The target is the Activator of Hsp90 ATPase homologue 1/2-like C-terminal domain-containing protein from the Terrabacteria group.

Target sequence: MKLDVAFEELLPRPIEAVWAELTDKSAISACLMATDDFKPTIGCRFRMKPLSPLSTEGWVDAEVLELEPPRRMVWSWSVDDRNPPSKVTFMLARNGEGTRLRLRHVGEFDPEVAGMFRDGWPGRIAALVEVITRAEGNA

Starting nanobody, numbered sequentially along its chain: QVQLQESGGGLVQAGGSLRLSCVASGRTSGLSVMVWFRQAPGKERKFVAAIGTKVTRYAESVKGRFTISRDNAKNTVHLQMNSLKPEDTAVYYCHSVDVRLGEHYWGKGTQVTVSS

Folding the sequences together gives this model.
């Protein structure tokens, strides 16, 4: 089954501030999946694990494929040997004093796996927006 | 530590309504994103709805039927579930994120059973 999910968010922070949060290991762990070894460097390979201790989801193996600060980052996203690697793309553009964030996850998966990612992204996006906007106010 | 406690589950006939509540206690000052998940027997846990300070999100299967809301003064999140269907039968879990610390908390769940 083909997965192609896309989100667009208008954020009230400058693009450089949004980029700093988006490429921060702690922010990724807070909103996407837990990781100890992410670095915003092309070719960085890192692992992510489910945030819920009750989850039966396996690890995600990822690699930074593209990086153009402060506007573009692309990861490969691999869940197992039976599903081909997918891509997650983060795009930022200036929008007045703020930033337009686009996120897109494209790949081919078994139907249940595709549904799991489609269903998981809305919560992750809500957390990502919260992380990015928290520094605007006092913590 | 933060503890989350869900309530409001039960047995309801198809077409009926329930209102779930999730109360956070403990060190709650950093909790800014609250999420409902559900898990049907033998299935993976699935997203239902999320609420942050400026954003709400819904799973496609519940849009128009479910409404998430929060009362920050009481550290409580609600999920109003209308037009319930048998496929909504699941244990509903509350999930909270302290985005400042990168910490995640889960409740123990509340059972919702929708009979046809």
């Amino acid at each position: 089954m083909k997965l192609d999910v896309a989100f667009e968010e208008l954020l009230p922070r400058p693009i450089e501030a949004v980029w700093a949060e988006l490429t921060d290991k702690s922010a990724i762990s807070a909103c996407l999946m837990a990781t100890d070894d992410f670095k915003p460097t092309i070719g960085c390979r890192f692992r992510m694990k489910p945030l819920s201790p009750l989850s039966t989801e396996g690890w995600v193996d990822a690699e930074v494929l593209e990086l153009e600060p402060p506007r573009r980052m692309v990861w490969s996203w691999s869940v197992d040997d039976r599903n081909p690697p997918s891509k997650v793309t983060f795009m930022l553009a200036r929008n007045g004093e703020g930033t337009r964030l686009r996120l897109r996850h494209v790949g081919e998966f078994d139907p249940e796996v595709a549904g799991m990612f489609r269903d998981g992204w809305p919560g992750r996006i809500a957390a990502l927006v919260e992380v990015i906007t928290r520094a605007e106010g006092n913590a | 530590q933060v503890q989350l406690q869900e309530s409001g589950g039960g047995l309801v006939q198809a077409g009926g309504s329930l209102r779930l509540s999730c109360v956070a206690s403990g060190r709650t000052s950093g909790l800014s994103v609250m999420v409902w998940f559900r898990q049907a027997p033998g299935k993976e846990r699935k997203f239902v709805a999320a609420i942050g300070t400026k954003v709400t999100r819904y799973a496609e299967s519940v849009k128009g039927r479910f409404t998430i809301s929060r009362d920050n003064a009481k550290n409580t999140v609600h999920l109003q579930m209308n037009s319930l269907k048998p496929e909504d039968t699941a244990v509903y879990y509350c999930h909270s994120v302290d985005v400042r610390l990168g910490e995640h908390y889960w409740g123990k769940g509340t059972q919702v059973t929708v009979s046809s």

All structures and binding effects here are computed predictions, not measurements.

## Trial 1: V33A/T53S/V99P/G102R

Predicted binding under V33A/T53S/V99P/G102R is impaired relative to the starting design, which serves as the baseline. There, binder V33, T53 and V99 gather around the target's helical residue E130, with T53 supplying hydrogen bonds, while G102 only grazes target A30. Smaller side chains and a rigid proline may loosen this cluster, but the variant cannot be placed reliably on the target.

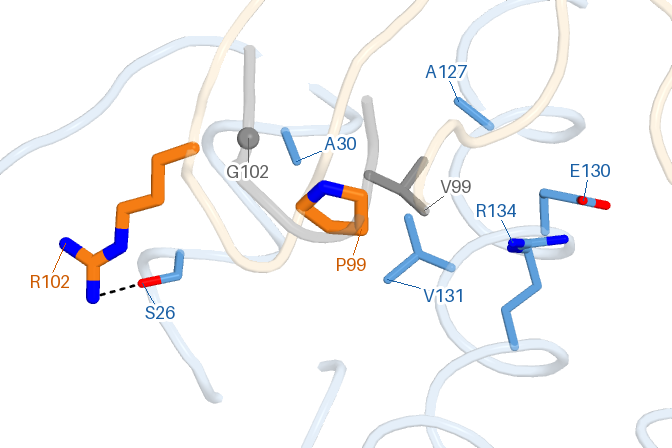
V99P/G102R near target A30, E130 and V131, with old side chains in gray, new ones in orange and target residues in blue. Here and below, any dashes link polar atoms that lie close in one sampled model; the text counts only contacts that most of the models share.

## Trial 2: R57S/V97T/V99L/R100G

Variant R57S/V97T/V99L/R100G is modelled as a compromised binder. In the baseline, R57 forms a salt bridge with target E9 and leans on P122, while binder V97, V99 and R100 lie by target A30, V131 and A139, respectively. The new contacts are uncertain, though a short, neutral serine cannot reproduce the salt bridge.

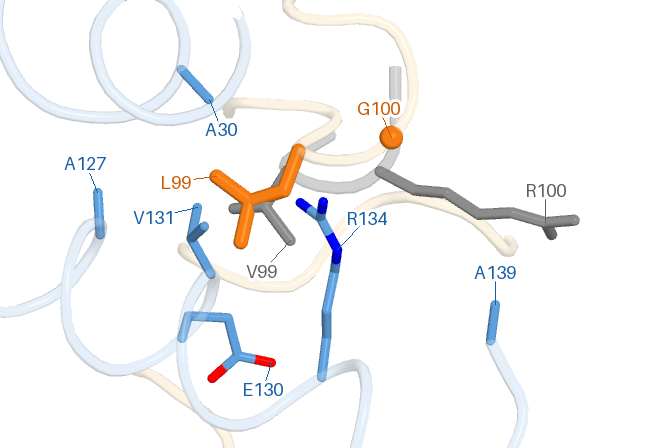
V99L/R100G laid onto the baseline pose, near target E130, V131 and A139.

## Trial 3: V33D/K54R/R57I/R100Y

The computed effect of V33D/K54R/R57I/R100Y on binding is negative. No dependable pose emerges, so any explanation is inference. Aspartate at binder position 33 would put a negative charge beside target E130, and isoleucine at 57 has no polar group to offer target E9.

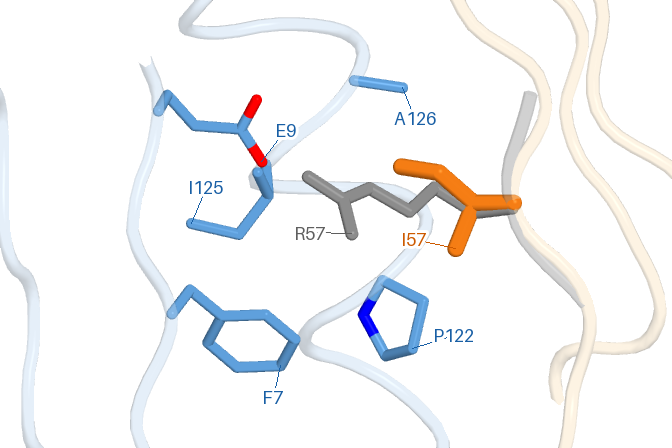
R57I laid onto the baseline pose, among target F7, E9 and P122.

## Trial 4: V33S/R100V

Binding is predicted to weaken under V33S/R100V. Binder V33 originally rests against target E130, and R100 against target A139. Serine offers less nonpolar surface and valine less reach, but with the variant's placement unresolved, neither swap can be singled out.

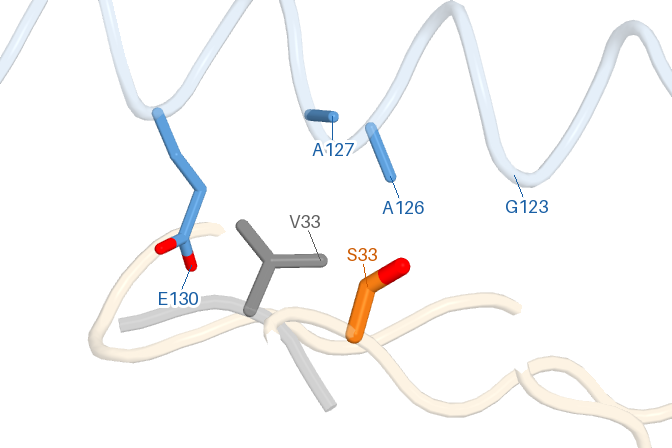
V33S beside target A126, A127 and E130.

## Trial 5: R100Y/H104V

Variant R100Y/H104V behaves as a poorer binder in the model. The baseline's H104 hydrogen-bonds to the target backbone at S29 and A30 and touches L51. A valine side chain cannot make those bonds. However, the new pose is uncertain, and binder R100 changes too, as it does in the previous three trials.

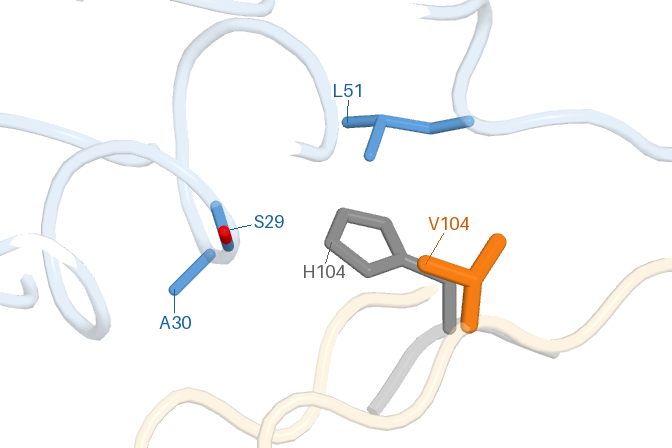
H104V laid onto the baseline pose, near target S29, A30 and L51.

## Trial 6: V33Y/V55H/V99E/G102W

The predicted effect of V33Y/V55H/V99E/G102W is negative. The three binder valines lie along the target helix from V129 to V131. Bulky rings may crowd this surface, and binder E99 may repel target E130, although there is no trustworthy pose to confirm either idea.

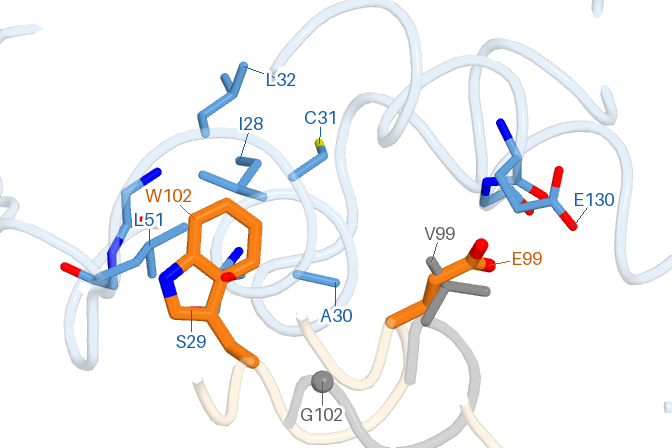
V99E/G102W laid onto the baseline pose, near target S29, A30, E130 and V131.

## Trial 7: S32R/G52E/V55Q/G102L

Modelled binding suffers under S32R/G52E/V55Q/G102L. In the baseline, S32 hydrogen-bonds to target E130, G52 brushes the same residue, and V55 meets target V129. The variant's contacts are unresolved, but replacing glycine with glutamate could bring both crowding and like charge to E130.

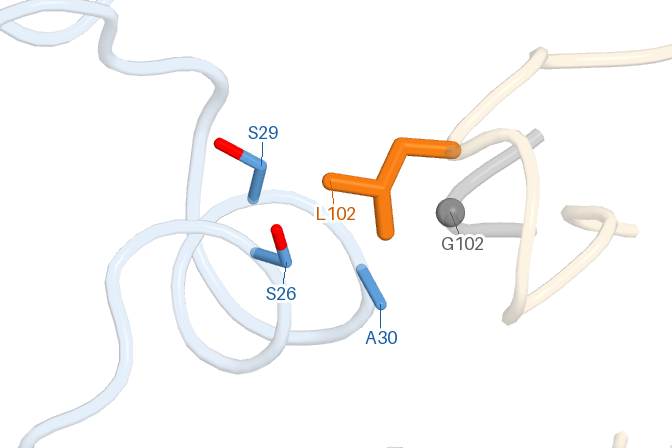
G102L laid onto the baseline pose, beside target S26, S29 and A30.

## Trial 8: V33I/K54S

Variant V33I/K54S is predicted to bind about as well as the baseline. The larger I33 reaches target A126 and A127 as well as E130, while binder position 54 stays peripheral. Other contacts come and go: binder R57 gains target A126, for example, but H104 loses its hydrogen bond to target A30. These changes may cancel, and the starting design remains the baseline.

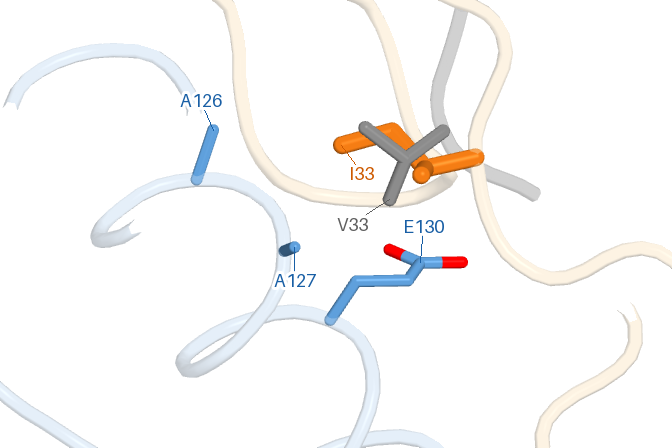
V33I beside target A126, A127 and E130.

## Trial 9: V33I/T53P/V55F/R57N

V33I/T53P/V55F/R57N has a negative effect on computed binding. Proline lacks the hydroxyl and backbone NH that binder T53 can offer target E130, and N57 cannot keep the salt bridge to target E9. Since V33I appears tolerated in trial 8, the other swaps are likelier causes, though the binding geometry is uncertain.

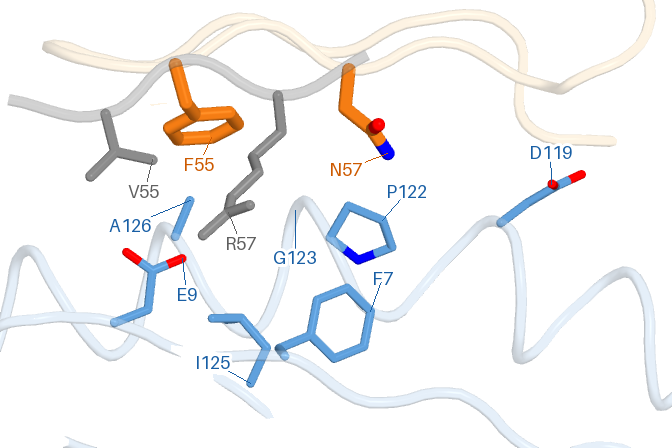
V55F/R57N near target F7, E9, P122 and A126.

## Trial 10: T53G/R57Y

Predicted binding under T53G/R57Y is greatly improved. Binder Y57 lies against target F7 and E9 on a strand and P122, I125 and A126 on a helix, and a hydrogen bond to E9 replaces the salt bridge. Tyrosine seems well matched to this site, with a ring for the nonpolar surface and a hydroxyl for the acid.

Binder G53 gives up threonine's side-chain hydrogen bond to target E130 but keeps the backbone one. The contacts point toward tyrosine as the source of the gain, although neither swap is tested alone. Both enter the baseline.

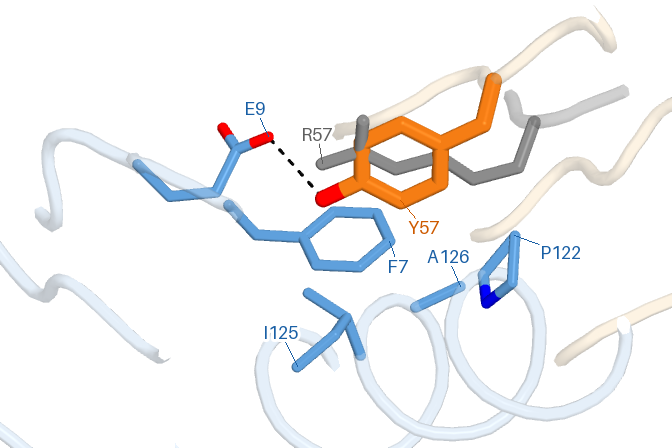
R57Y among target F7, E9, P122, I125 and A126.

## Trial 11: V33A/H104D

Variant V33A/H104D is modelled as an improved binder. Binder position 104 exchanges contact with target L51 for a salt bridge to R124. A33 keeps the contacts with target A126 and A127 that valine makes in the current baseline.

The pose also shifts, and binder L31 gains a backbone hydrogen bond to target R134. The smaller side chain and new charge pair may together allow a better fit. Both swaps are carried forward, including V33A, which belonged to a losing combination in trial 1.

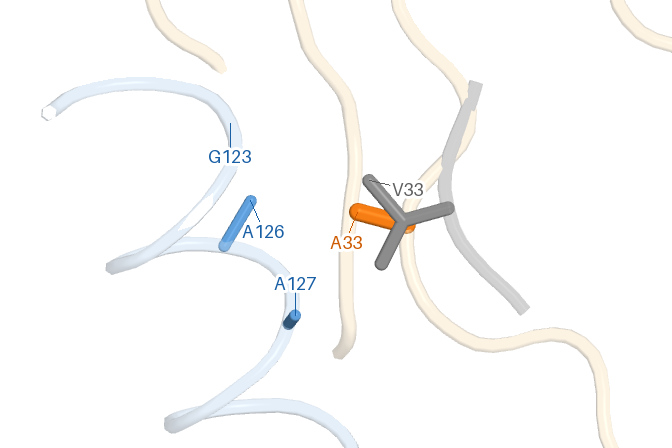
V33A beside target G123, A126 and A127.

## Trial 12: Y57R/D104H

The predicted effect of Y57R/D104H is strongly negative. Binder R57 recovers its salt bridge to target E9 and touches F7, but leaves P122, I125 and A126. Binder H104 finds target M33, L51 and P53 at the expense of the salt bridge to R124. These replacement contacts apparently fall well short of those lost.

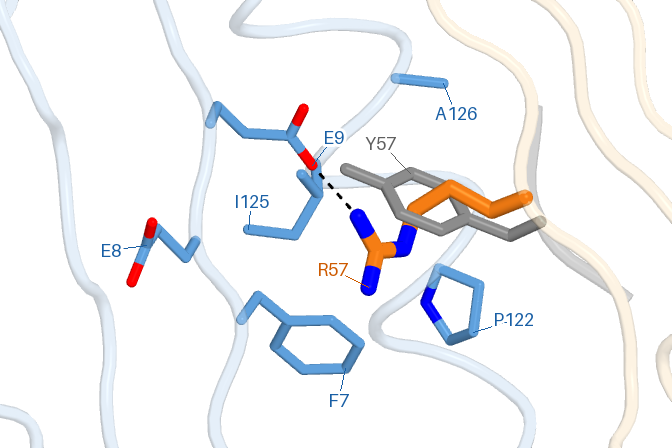
Y57R near target F7, E9, P122 and I125.

## Trial 13: L31I/Y57H

Binding under L31I/Y57H is expected to be impaired. Binder H57 retains a hydrogen bond to target E9 and contact with F7 and P122, but its smaller ring misses I125 and A126. This suggests that reaching those residues matters. Binder position 31 also loses its backbone bond to target R134, so the cost may be shared.

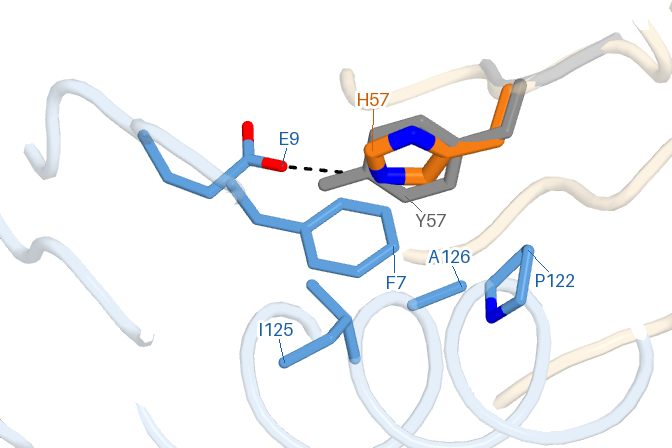
Y57H among target F7, E9, P122, I125 and A126.

## Trial 14: S29E/V97I/G102R/E103A

Variant S29E/V97I/G102R/E103A behaves as a better binder in the model. Where G102 has no stable contact, R102 forms a salt bridge with target D36 and hydrogen bonds to target S29 and the A34 backbone. Arginine's length and branched, charged tip seem to suit this polar patch.

Binder I97 settles against target M33 and R124, where valine hardly reached the surface, while binder E29 and A103 make only glancing contact. All four swaps join the baseline. G102R also appears in trial 1, a reminder that a losing combination can contain a swap worth revisiting.

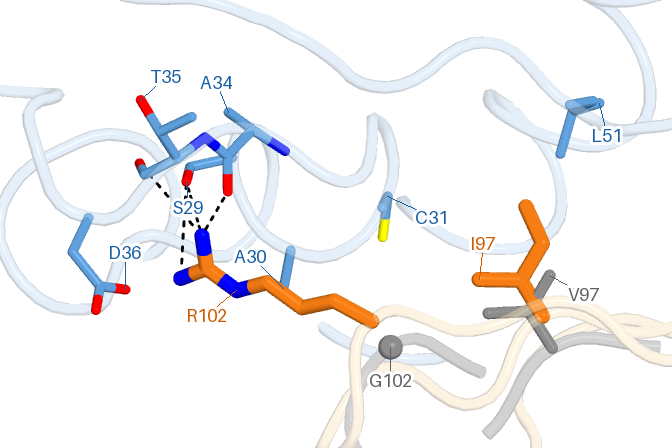
V97I/G102R near target S29, A30, A34 and D36.

## Trial 15: Y57N/R102K

The computed effect of Y57N/R102K on binding is negative. Binder N57 only skims the patch that tyrosine covers. K102 keeps the hydrogen bond to target S29 but loses A34 and D36, suggesting that positive charge alone does not reproduce arginine's contacts. Either loss could contribute, and the baseline stands.

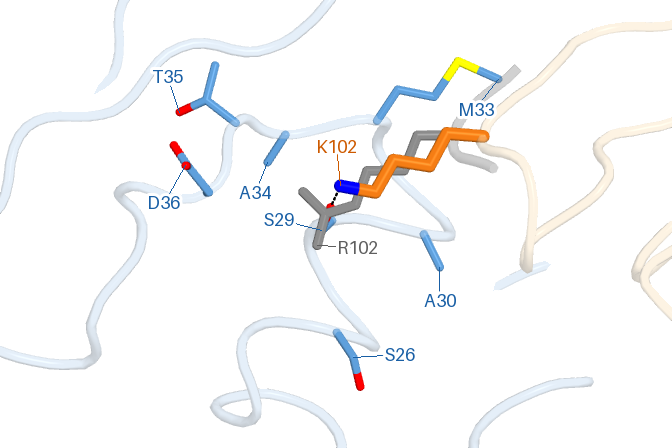
R102K beside target S29, A34 and D36.

## The resulting design

The best design is that of trial 14. It carries S29E/V33A/T53G/R57Y/V97I/G102R/E103A/H104D and is predicted to bind far better than the start, through a confidently modelled interface.

Final sequence: QVQLQESGGGLVQAGGSLRLSCVASGRTEGLSAMVWFRQAPGKERKFVAAIGGKVTYYAESVKGRFTISRDNAKNTVHLQMNSLKPEDTAVYYCHSIDVRLRADYWGKGTQVTVSS

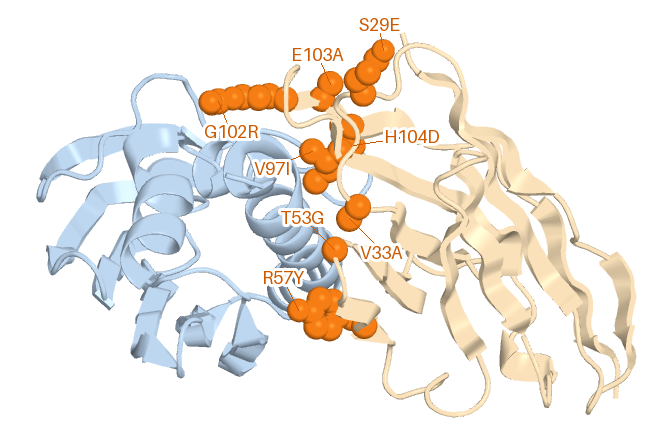
The final complex, with the target in pale blue, the binder in pale orange and side chains that differ from the start as orange spheres.

## What the target favors

The predictions favor tyrosine at binder position 57, spanning target F7, P122, I125 and A126 while hydrogen-bonding to E9. Every variant that removes it fares worse and also loses contact between binder V55 and target A126, though each carries a second swap. Along the target helix from A126 to V131, the favored binder side chains are compact and nonpolar, as in A33, V55 and V99. Binder L31 and G53 add backbone hydrogen bonds to target R134 and E130, and framework R70 pairs with E130.

In the binder's CDR3, the predictions favor isoleucine at 97 against target M33, arginine at 102 to reach target D36, and aspartate at 104. That aspartate hydrogen-bonds to target S52 in the final model, so its earlier salt bridge may not be essential.

The combinations to avoid are those that put acids or bulky groups near target E130, introduce proline at binder positions 53 or 99, or give up the reach of Y57 and R102. Because the swaps always come in groups, these preferences for individual positions remain inferences.